Tuning an antibody against a Mut7-C protein loop

An arginine sits on a loop of this target, with an aspartate two residues before it and a tyrosine just after, offering a binder both charges and an aromatic ring within one short stretch. The target is a ubiquitin Mut7-C domain-containing protein from Sporomusaceae, possibly just one domain of it, and the binder is an antibody Fv.

Target sequence: MVIEVRLFAELKKYAPSSTSGVLAVDVSESILVKELLEELEILESEVGSIKVNGHACDVRYALDDGDRIDLLPTKNN

Starting design: VH: QVQLQQSAAELARPGASVKMSCKASGYTFTDSFIHWIKQRPGQGLEWIGYIDPEDGNTEYNQKFRDKTTLTADKSSSTAYMQLSSLTSEDSAVYYCARYDLSLSLFDYWGQGTLVTVSA VL: QAVVTQESALTTSPGETVTLTCRSSTGAVTEKDPANWVQEKPDHLFTGLIGGTSERMPGVPARFSGSLIGDKAALTITGAQTEDEAIYFCALRNKFHWVFGGGTKLTVL

The two are predicted to dock like this:
Amino acid sequence: MVIEVRLFAELKKYAPSSTSGVLAVDVSESILVKELLEELEILESEVGSIKVNGHACDVRYALDDGDRIDLLPTKNN
Amino acid sequence: QVQLQQSAAELARPGASVKMSCKASGYTFTDSFIHWIKQRPGQGLEWIGYIDPEDGNTEYNQKFRDKTTLTADKSSSTAYMQLSSLTSEDSAVYYCARYDLSLSLFDYWGQGTLVTVSA
Amino acid sequence: QAVVTQESALTTSPGETVTLTCRSSTGAVTEKDPANWVQEKPDHLFTGLIGGTSERMPGVPARFSGSLIGDKAALTITGAQTEDEAIYFCALRNKFHWVFGGGTKLTVL
Repeated sequence: MVIEVRLFAELKKYAPSSTSGVLAVDVSESILVKELLEELEILESEVGSIKVNGHACDVRYALDDGDRIDLLPTKNN
Repeated sequence: QVQLQQSAAELARPGASVKMSCKASGYTFTDSFIHWIKQRPGQGLEWIGYIDPEDGNTEYNQKFRDKTTLTADKSSSTAYMQLSSLTSEDSAVYYCARYDLSLSLFDYWGQGTLVTVSA
Repeated sequence: QAVVTQESALTTSPGETVTLTCRSSTGAVTEKDPANWVQEKPDHLFTGLIGGTSERMPGVPARFSGSLIGDKAALTITGAQTEDEAIYFCALRNKFHWVFGGGTKLTVL
């Protein structure tokens, strides 16, 4: 299944070939947001906000084919 | 030490509105959701909805969608719930709870705000 | 509308193992609908115990564990203590919405 991943601010470092910070990720079935972060090698501690199709959620949300996930970083101390 | 401090008890008449607060301390307010839960006397818990304080995004239990408005103020680390068009069915204790995104858990709860609606 | 069902009351003794269950009216509880376990003590003192079905909150004693058993979420207390006497609520998520169970009153005698 294909997930559209949108990385914001400093998280764009995880998509260096994309000027918009947008990735299309092809993954196996039944993936959680947490597992997607592991696949992309994104530290969960660097993520402060998660939205799937505009709805706020957590790392255990189960993604469906064609979902759009927005990842925003944690704020500095 | 994470703490959620809720506002004082409310006494209101039918048809009025009340707005209660939930002030968070001991963590970064925008890193967690704030959920609201209703408990009527002698009854269990009823989930109302949540807000993401980062941008004000909300989700509501359909039962409460026309009854409640959830807001948050990042500068004061405070979440708010307004109840409108009060009836006797709205008499309850209302809790705010922090929802930890990594644990997917209602980890810390406020002490509750009692709302009493009487004619 | 989903209904979440828990045992209304259970009695155990210090040192015994007790399991509380959490059933959904809409089907089996899976990892896609992570369970939440919350403890209520007198007077309206709520604290989280287990999130994501099995993740223990830091500071919660190791005797508390969460799992899936068959088609239900379960909270197991291995070696119950008298201070574990409380009401235990589960909550199940359906997409972006949560439903609480009716709570299980645990008596430790």

Every structure and every change in binding described here comes from a computer model, and none has been measured. Numbering runs sequentially along each chain and follows no antibody scheme. Binder residues carry a VH or VL label, and residues without one belong to the target.

The arginine is Arg60, and its neighbours are Asp58 and Tyr61. In the starting model, CDR-H3 and VL Arg93 gather around Asp58 and Arg60, CDR-H2 faces Lys51 and the stretch from Gly54 to Ala56, and VL Phe96 rests on His55, Cys57 and Tyr61. Each step makes one or two swaps in the best design so far, which we call the reference.

Step 1. With VH S102G, the complex is predicted to form about as readily as before. VH Ser102, in CDR-H3, hydrogen bonds to Glu44 and, through its backbone, to Arg60. Glycine gives up the first bond and keeps the second, which needs no side chain, while VH Thr28 picks up a hydrogen bond to Asn77. The Glu44 bond appears dispensable, or at least easily offset. The starting design remains the reference.

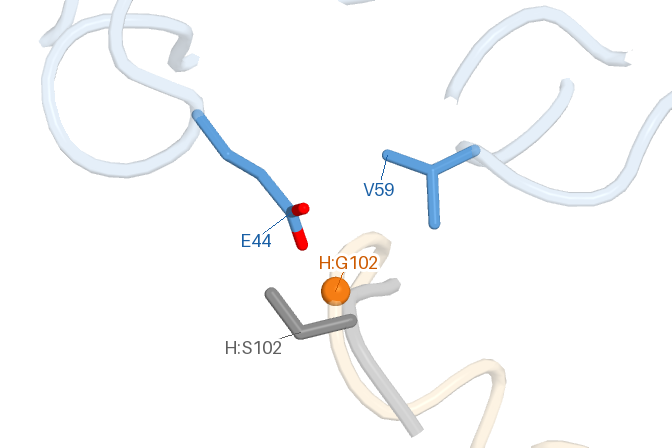
VH S102G near the target's Glu44 and Val59, with the old side chain in gray, the new residue in orange and target residues in blue. Dashes in these pictures mark polar contacts in a single prediction; the discussion ignores those that don't recur across predictions.

Step 2. VH L101F is likely an improvement in binding. The leucine at this CDR-H3 position packs only against Asp58. Phenylalanine also reaches Val47, Gly48, Ile50 and Val59, and its backbone hydrogen bonds to that of Val59. The larger, flatter side chain probably covers nonpolar surface that leucine leaves unused, enough to outweigh losing the VH Phe33 contact with Cys57 and the VH Leu103 backbone bond to Arg60. This variant becomes the reference.

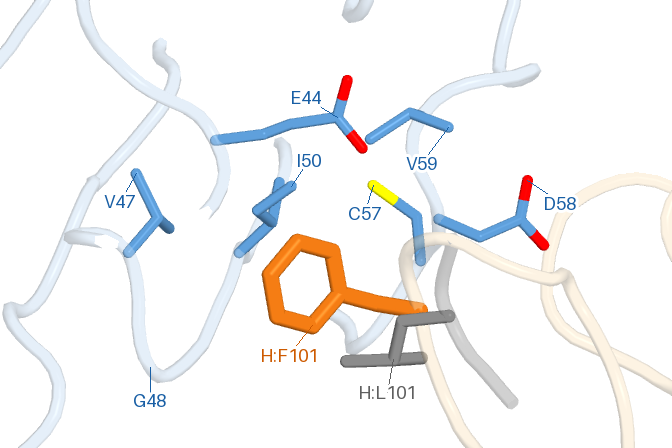
VH L101F among the target's Val47, Gly48, Ile50, Asp58 and Val59.

Step 3. The binding prediction for VH S104W/VL R93M is a large loss. In the reference, VH Ser104 hydrogen bonds to Asp58 and Arg60. VL Arg93, in CDR-L3, makes a salt bridge with Asp58, bonds to the Arg60 backbone and lies against Tyr61. The variant cannot be placed reliably on the target. Tryptophan replaces a small hydroxyl group with a bulky ring system and methionine removes a charge, so either could be responsible. Neither is kept.

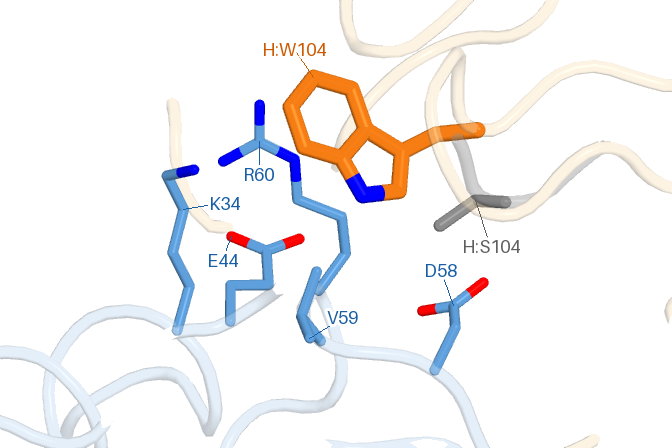
VH S104W with the target's Glu44, Asp58, Val59 and Arg60.

Step 4. Against the target, VH F33A/VL F96I performs on par with the reference in the model. VH Phe33, in CDR-H1, touches Lys51 and Ala56, whereas alanine holds no lasting contact. VL Phe96, in CDR-L3, covers Val52, His55, Cys57 and Tyr61, of which isoleucine retains only His55. New contacts may compensate: VH Tyr50 bonds to His55, VH Asp52 packs against Ala56, and VL Glu55 pairs with Arg60. Neither ring seems essential, but with no gain the reference stays.

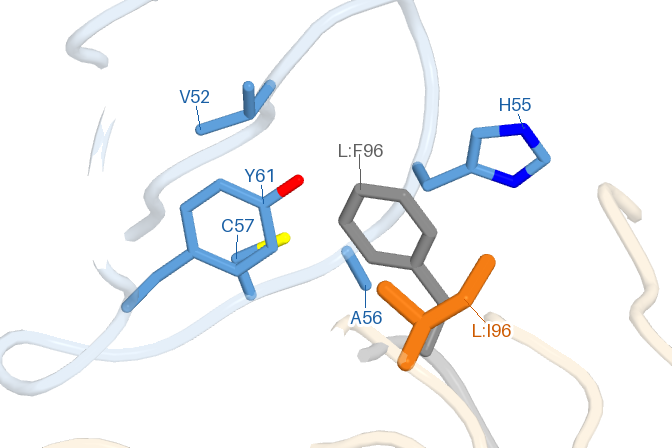
VL F96I beside the target's Val52, His55, Cys57 and Tyr61.

Step 5. The predicted interface for VL G52L is far worse than that of the reference. VL Gly52, in CDR-L2, only grazes Arg60, and with leucine there the model finds no convincing arrangement of the complex. A glycine can matter for the space it leaves or the backbone shapes it allows, and leucine may interfere with either. The swap is dropped.

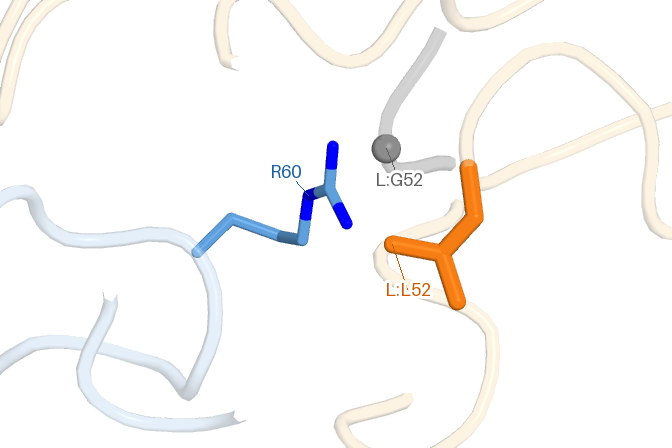
VL G52L next to the target's Arg60.

Step 6. According to the prediction, VH S104A binds the target far worse than the reference. Alanine is serine without the hydroxyl, so it cannot make the side-chain hydrogen bonds to Asp58 and Arg60, and no dependable binding mode remains. This small, isolated change suggests that the hydroxyl is central to the interface. It also means that losing this serine could be enough to explain step 3. VH Ser104 stays.

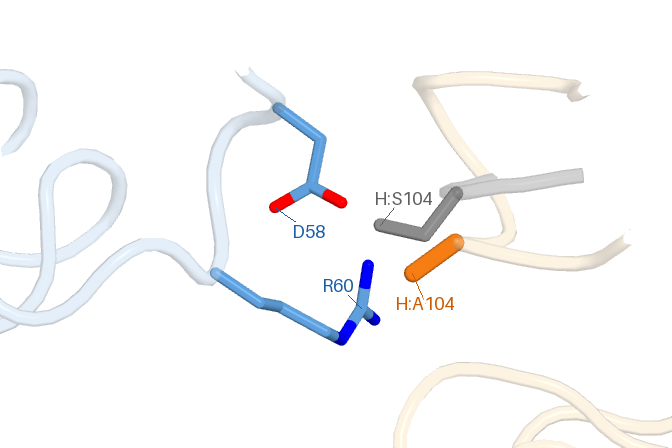
VH S104A with the target's Asp58 and Arg60.

Step 7. With VH D31K/VL K95I, the complex is expected to form far less readily. VH Asp31, in CDR-H1, lies against Thr74 and hydrogen bonds to the backbone of Lys75, near the target's C-terminus. VL Lys95, in CDR-L3, packs against Tyr61. The variant has no trustworthy docked structure. A positive charge near Lys75 could be unwelcome, and branched isoleucine lacks lysine's reach, but the two effects cannot be separated. Both swaps are discarded.

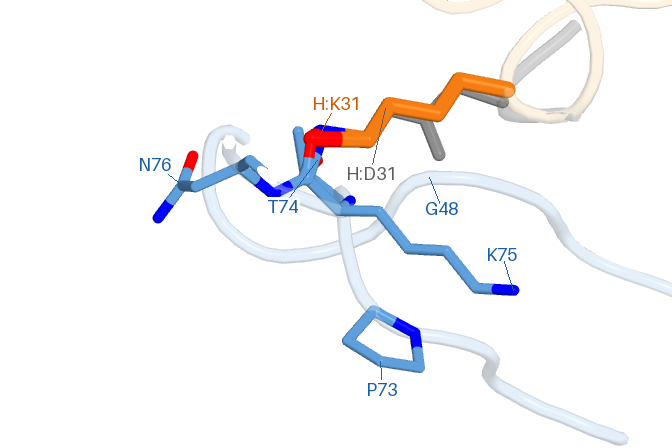
VH D31K near the target's Pro73, Thr74, Lys75 and Asn76.

Step 8. VL F96L is likely a wash for binding. Leucine keeps the phenylalanine's contacts with His55 and Tyr61 and lets go of Val52 and Cys57. Elsewhere, VL Lys32 gains contact with Leu32 and VL Glu55 forms a salt bridge with Arg60, while VH Ser102 loses its backbone bond to Arg60. Together with step 4, this suggests that a sizeable nonpolar side chain serves here, aromatic or not. The reference is unchanged.

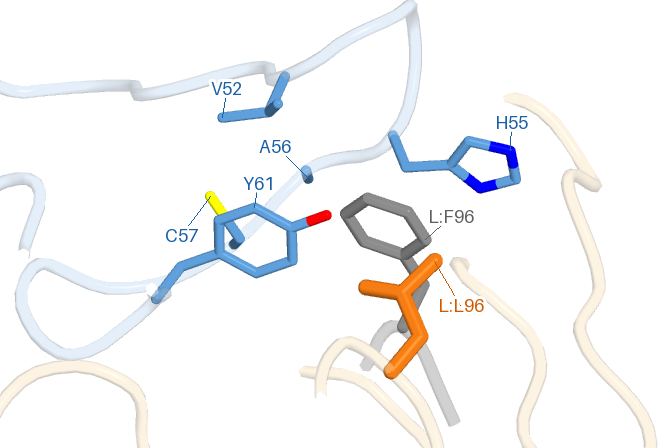
VL F96L beside the target's Val52, His55, Cys57 and Tyr61.

Step 9. For VH D31S/VH Y99G, the computed effect on binding is a large loss. Serine shortens and neutralizes the side chain that meets Thr74 and Lys75. Glycine removes the CDR-H3 tyrosine that both packs against Asp58 and hydrogen bonds to it. The model no longer settles on a complex. Depriving Asp58 of a partner is a plausible cause, but VH Asp31 also changes in step 7, with a similar result, so the blame stays open. We keep the reference.

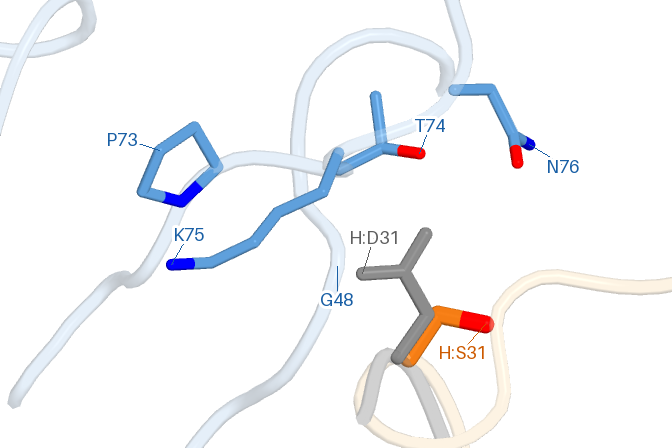
VH D31S, with the variant laid onto the earlier design's pose, near the target's Thr74, Lys75 and Asn76.

Step 10. VH D52N/VL F96S is predicted to perform far worse against the target than the reference. VH Asp52, in CDR-H2, forms a salt bridge with Lys51, which neutral asparagine cannot reproduce. At VL position 96, serine is much smaller and more polar than the tolerated leucine and isoleucine, and probably cannot cover His55 as they do. No credible pose emerges to tell these costs apart, and neither swap goes forward.

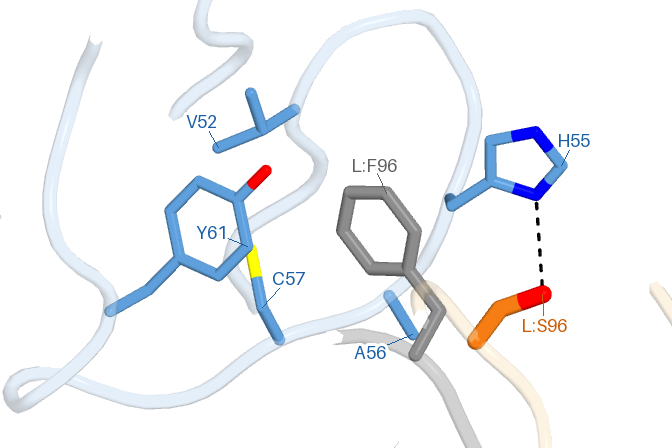
VL F96S beside the target's Val52, His55, Cys57 and Tyr61.

Step 11. The modelled interface for VH L103I/VL R93T falls far short of the reference, and the antibody's position becomes uncertain. VH Leu103 has only a glancing contact with Arg60, whereas VL Arg93 engages Asp58, Arg60 and Tyr61. Threonine has neither the length nor the charge for that role. The arginine is the likelier cause, as in part it may be in step 3, though it is never swapped alone and isoleucine could disturb CDR-H3. The pair is set aside.

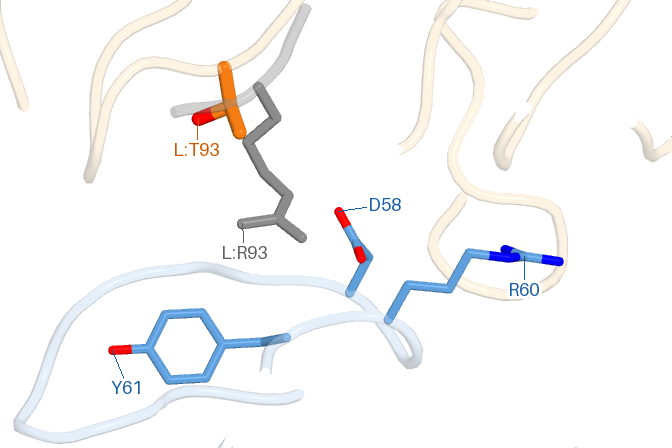
VL R93T, with the variant laid onto the earlier design's pose, near the target's Asp58, Arg60 and Tyr61.

Step 12. By the model's estimate, VH T28S/VL E55W binds far worse than the reference. Both original residues sit at the fringe: VH Thr28 brushes Lys75 and Asn76, and VL Glu55, in CDR-L2, brushes Arg60. Such light contacts do not explain why the variant has no reliable pose. One possibility is that tryptophan brings bulk near Arg60 while removing a charge that pairs with it in steps 4 and 8. The reference holds.

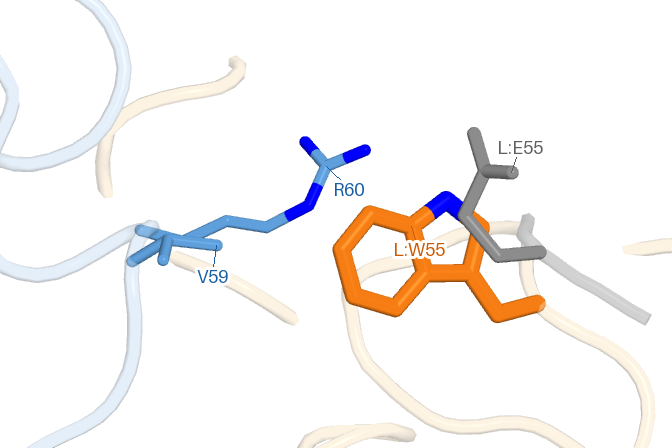
VL E55W near the target's Val59 and Arg60.

Step 13. With VH D52P, the predicted complex forms less readily. The aspartate's packing and salt bridge with Lys51 disappear, and proline makes only faint contact with Ala56. This fits a preference for negative charge opposite Lys51, as does step 10, although proline may also constrain the CDR-H2 backbone. The swap is not kept.

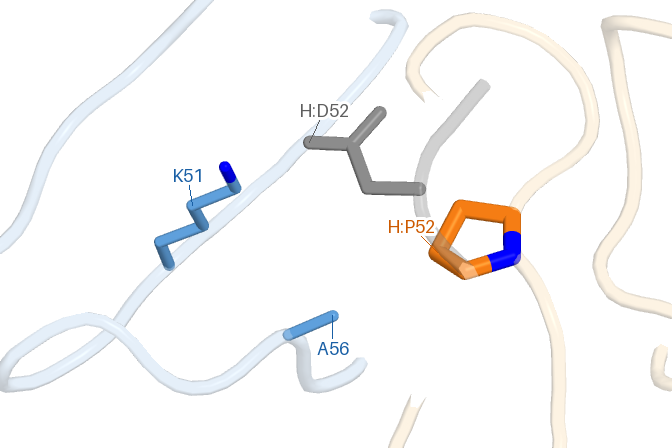
VH D52P with the target's Lys51 and Ala56.

Step 14. VH F33L/VH S102K is likely a large improvement in binding. Leucine gives up the phenylalanine's contacts with Lys51 and Ala56, and lysine keeps the backbone bond to Arg60 but not the serine's bond to Glu44. The new contacts all arise elsewhere: VH Glu54 forms a salt bridge with Lys51, VH Glu59 packs against His55, and VH Phe101 meets Ala56. The swaps may let neighbouring residues seat better, but neither can be credited alone, and the lysine shows no salt bridge to Glu44. This variant becomes the reference.

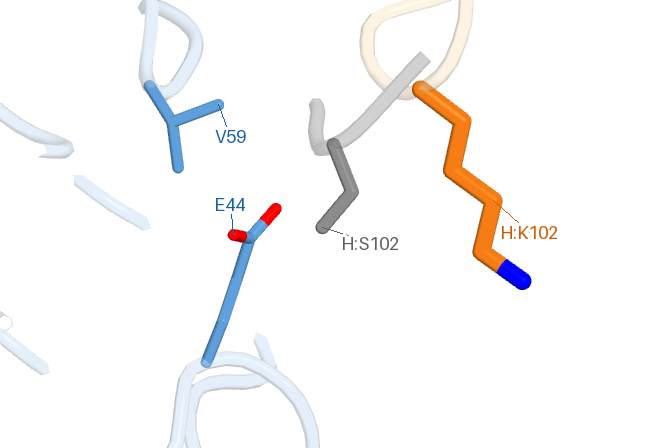
VH S102K near the target's Glu44 and Val59.

Step 15. The predicted binding result for VH N57T/VL F96Y is a loss. In CDR-H2, VH Asn57 bonds to the Gly54 backbone, whereas threonine bonds to Lys51. Tyrosine keeps the phenylalanine's packing on His55, Cys57 and Tyr61 and adds hydrogen bonds to Tyr61 and the Val52 backbone. However, the antibody shifts. VH Leu33 and VH Tyr50 now engage Ala56, while VH Phe101 leaves Ala56 and Cys57 and VH Glu54 loses its salt bridge with Lys51. The added bonds apparently do not repay that rearrangement, and both swaps are dropped.

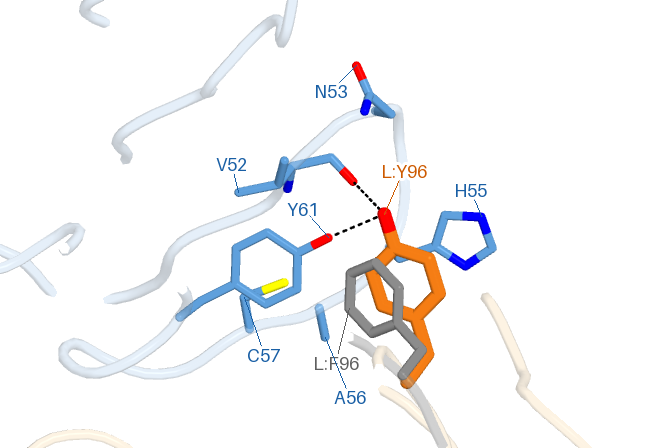
VL F96Y among the target's Val52, His55, Cys57 and Tyr61.

Step 16. Against the target, VL G52Y performs worse than the reference in the model. Tyrosine packs against Arg60, which glycine hardly reaches, and VH Tyr50 gains a bond to His55. But Arg60 loses its hydrogen bond from VH Ser104 and its contact with VL Pro34. As with leucine in step 5, a large side chain here may crowd the arginine's existing partners. The glycine stays.

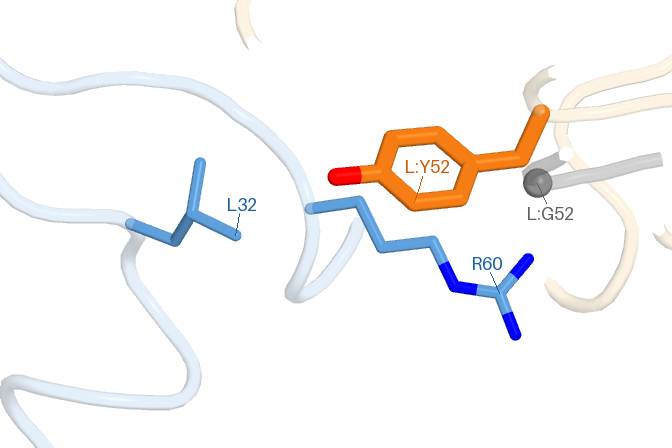
VL G52Y with the target's Leu32 and Arg60.

Step 17. The predicted interface for VH T58S/VL P34V is better than that of the reference. Serine, like the threonine it replaces in CDR-H2, only skims His55, and valine packs against Arg60 as the CDR-L1 proline does. VH Lys102 loses its backbone bond to Arg60, VL Arg93 loses its bond to the Arg60 backbone, and VL Phe96 leaves Cys57. The contacts do not explain the gain, though replacing proline might let CDR-L1 settle more comfortably. Both swaps are carried forward.

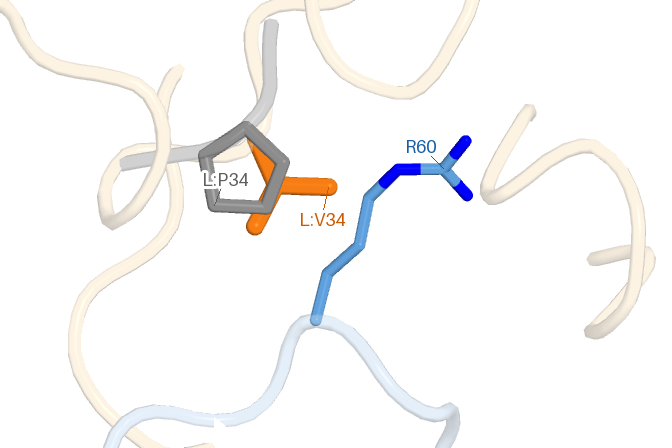
VL P34V next to the target's Arg60.

The best design overall is the one from step 17, carrying VH F33L/L101F/S102K/T58S and VL P34V. It is predicted to bind far better than the starting design, and its interface is modelled with confidence.

Final design: VH: QVQLQQSAAELARPGASVKMSCKASGYTFTDSLIHWIKQRPGQGLEWIGYIDPEDGNSEYNQKFRDKTTLTADKSSSTAYMQLSSLTSEDSAVYYCARYDFKLSLFDYWGQGTLVTVSA VL: QAVVTQESALTTSPGETVTLTCRSSTGAVTEKDVANWVQEKPDHLFTGLIGGTSERMPGVPARFSGSLIGDKAALTITGAQTEDEAIYFCALRNKFHWVFGGGTKLTVL

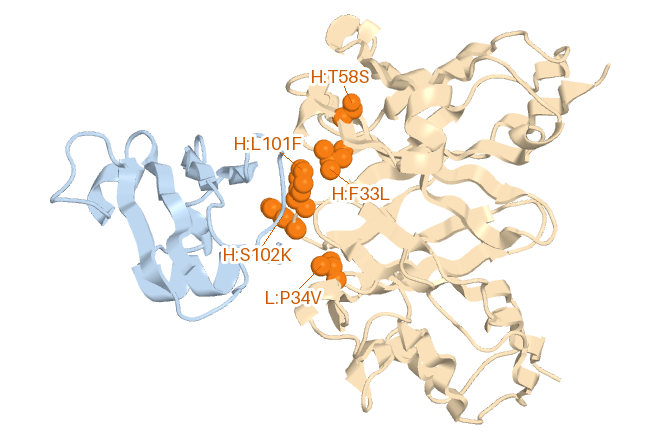
The whole final complex, with the target in pale blue, the binder in pale orange and the side chains that differ from the start as orange spheres.

So what does this target want? Above all, the predictions favor well-matched polar partners for Asp58 and Arg60. The clearest case is the small hydroxyl side chain of VH Ser104, which bonds to both. In the final model, Asp58 also takes a hydrogen bond from VH Tyr99 and a salt bridge from VL Arg93, while Arg60 pairs with VL Glu55 and rests against VL Val34. The evidence for each of those comes only from paired swaps.

Around that core, the predictions favor an aromatic ring at VH position 101, which ends up over Ala56, Cys57 and Asp58, and phenylalanine or leucine at VL position 96, against His55 and Tyr61. They also favor acidic CDR-H2 residues near Lys51, with VH Asp55 making the final salt bridge. VH Tyr50 and VH Asn57 bond to His55 and the Gly54 backbone, and VL Lys95 reaches across Tyr61 to Asp64. VH positions 33 and 102 are more forgiving.

The changes to avoid, on these predictions, are removing the hydroxyl at VH position 104, putting a large side chain in place of VL Gly52, and replacing VH Asp52 with proline. Stripping charge from around Asp58 or Lys51 looks risky too, as does any new contact that displaces the partners Arg60 already has.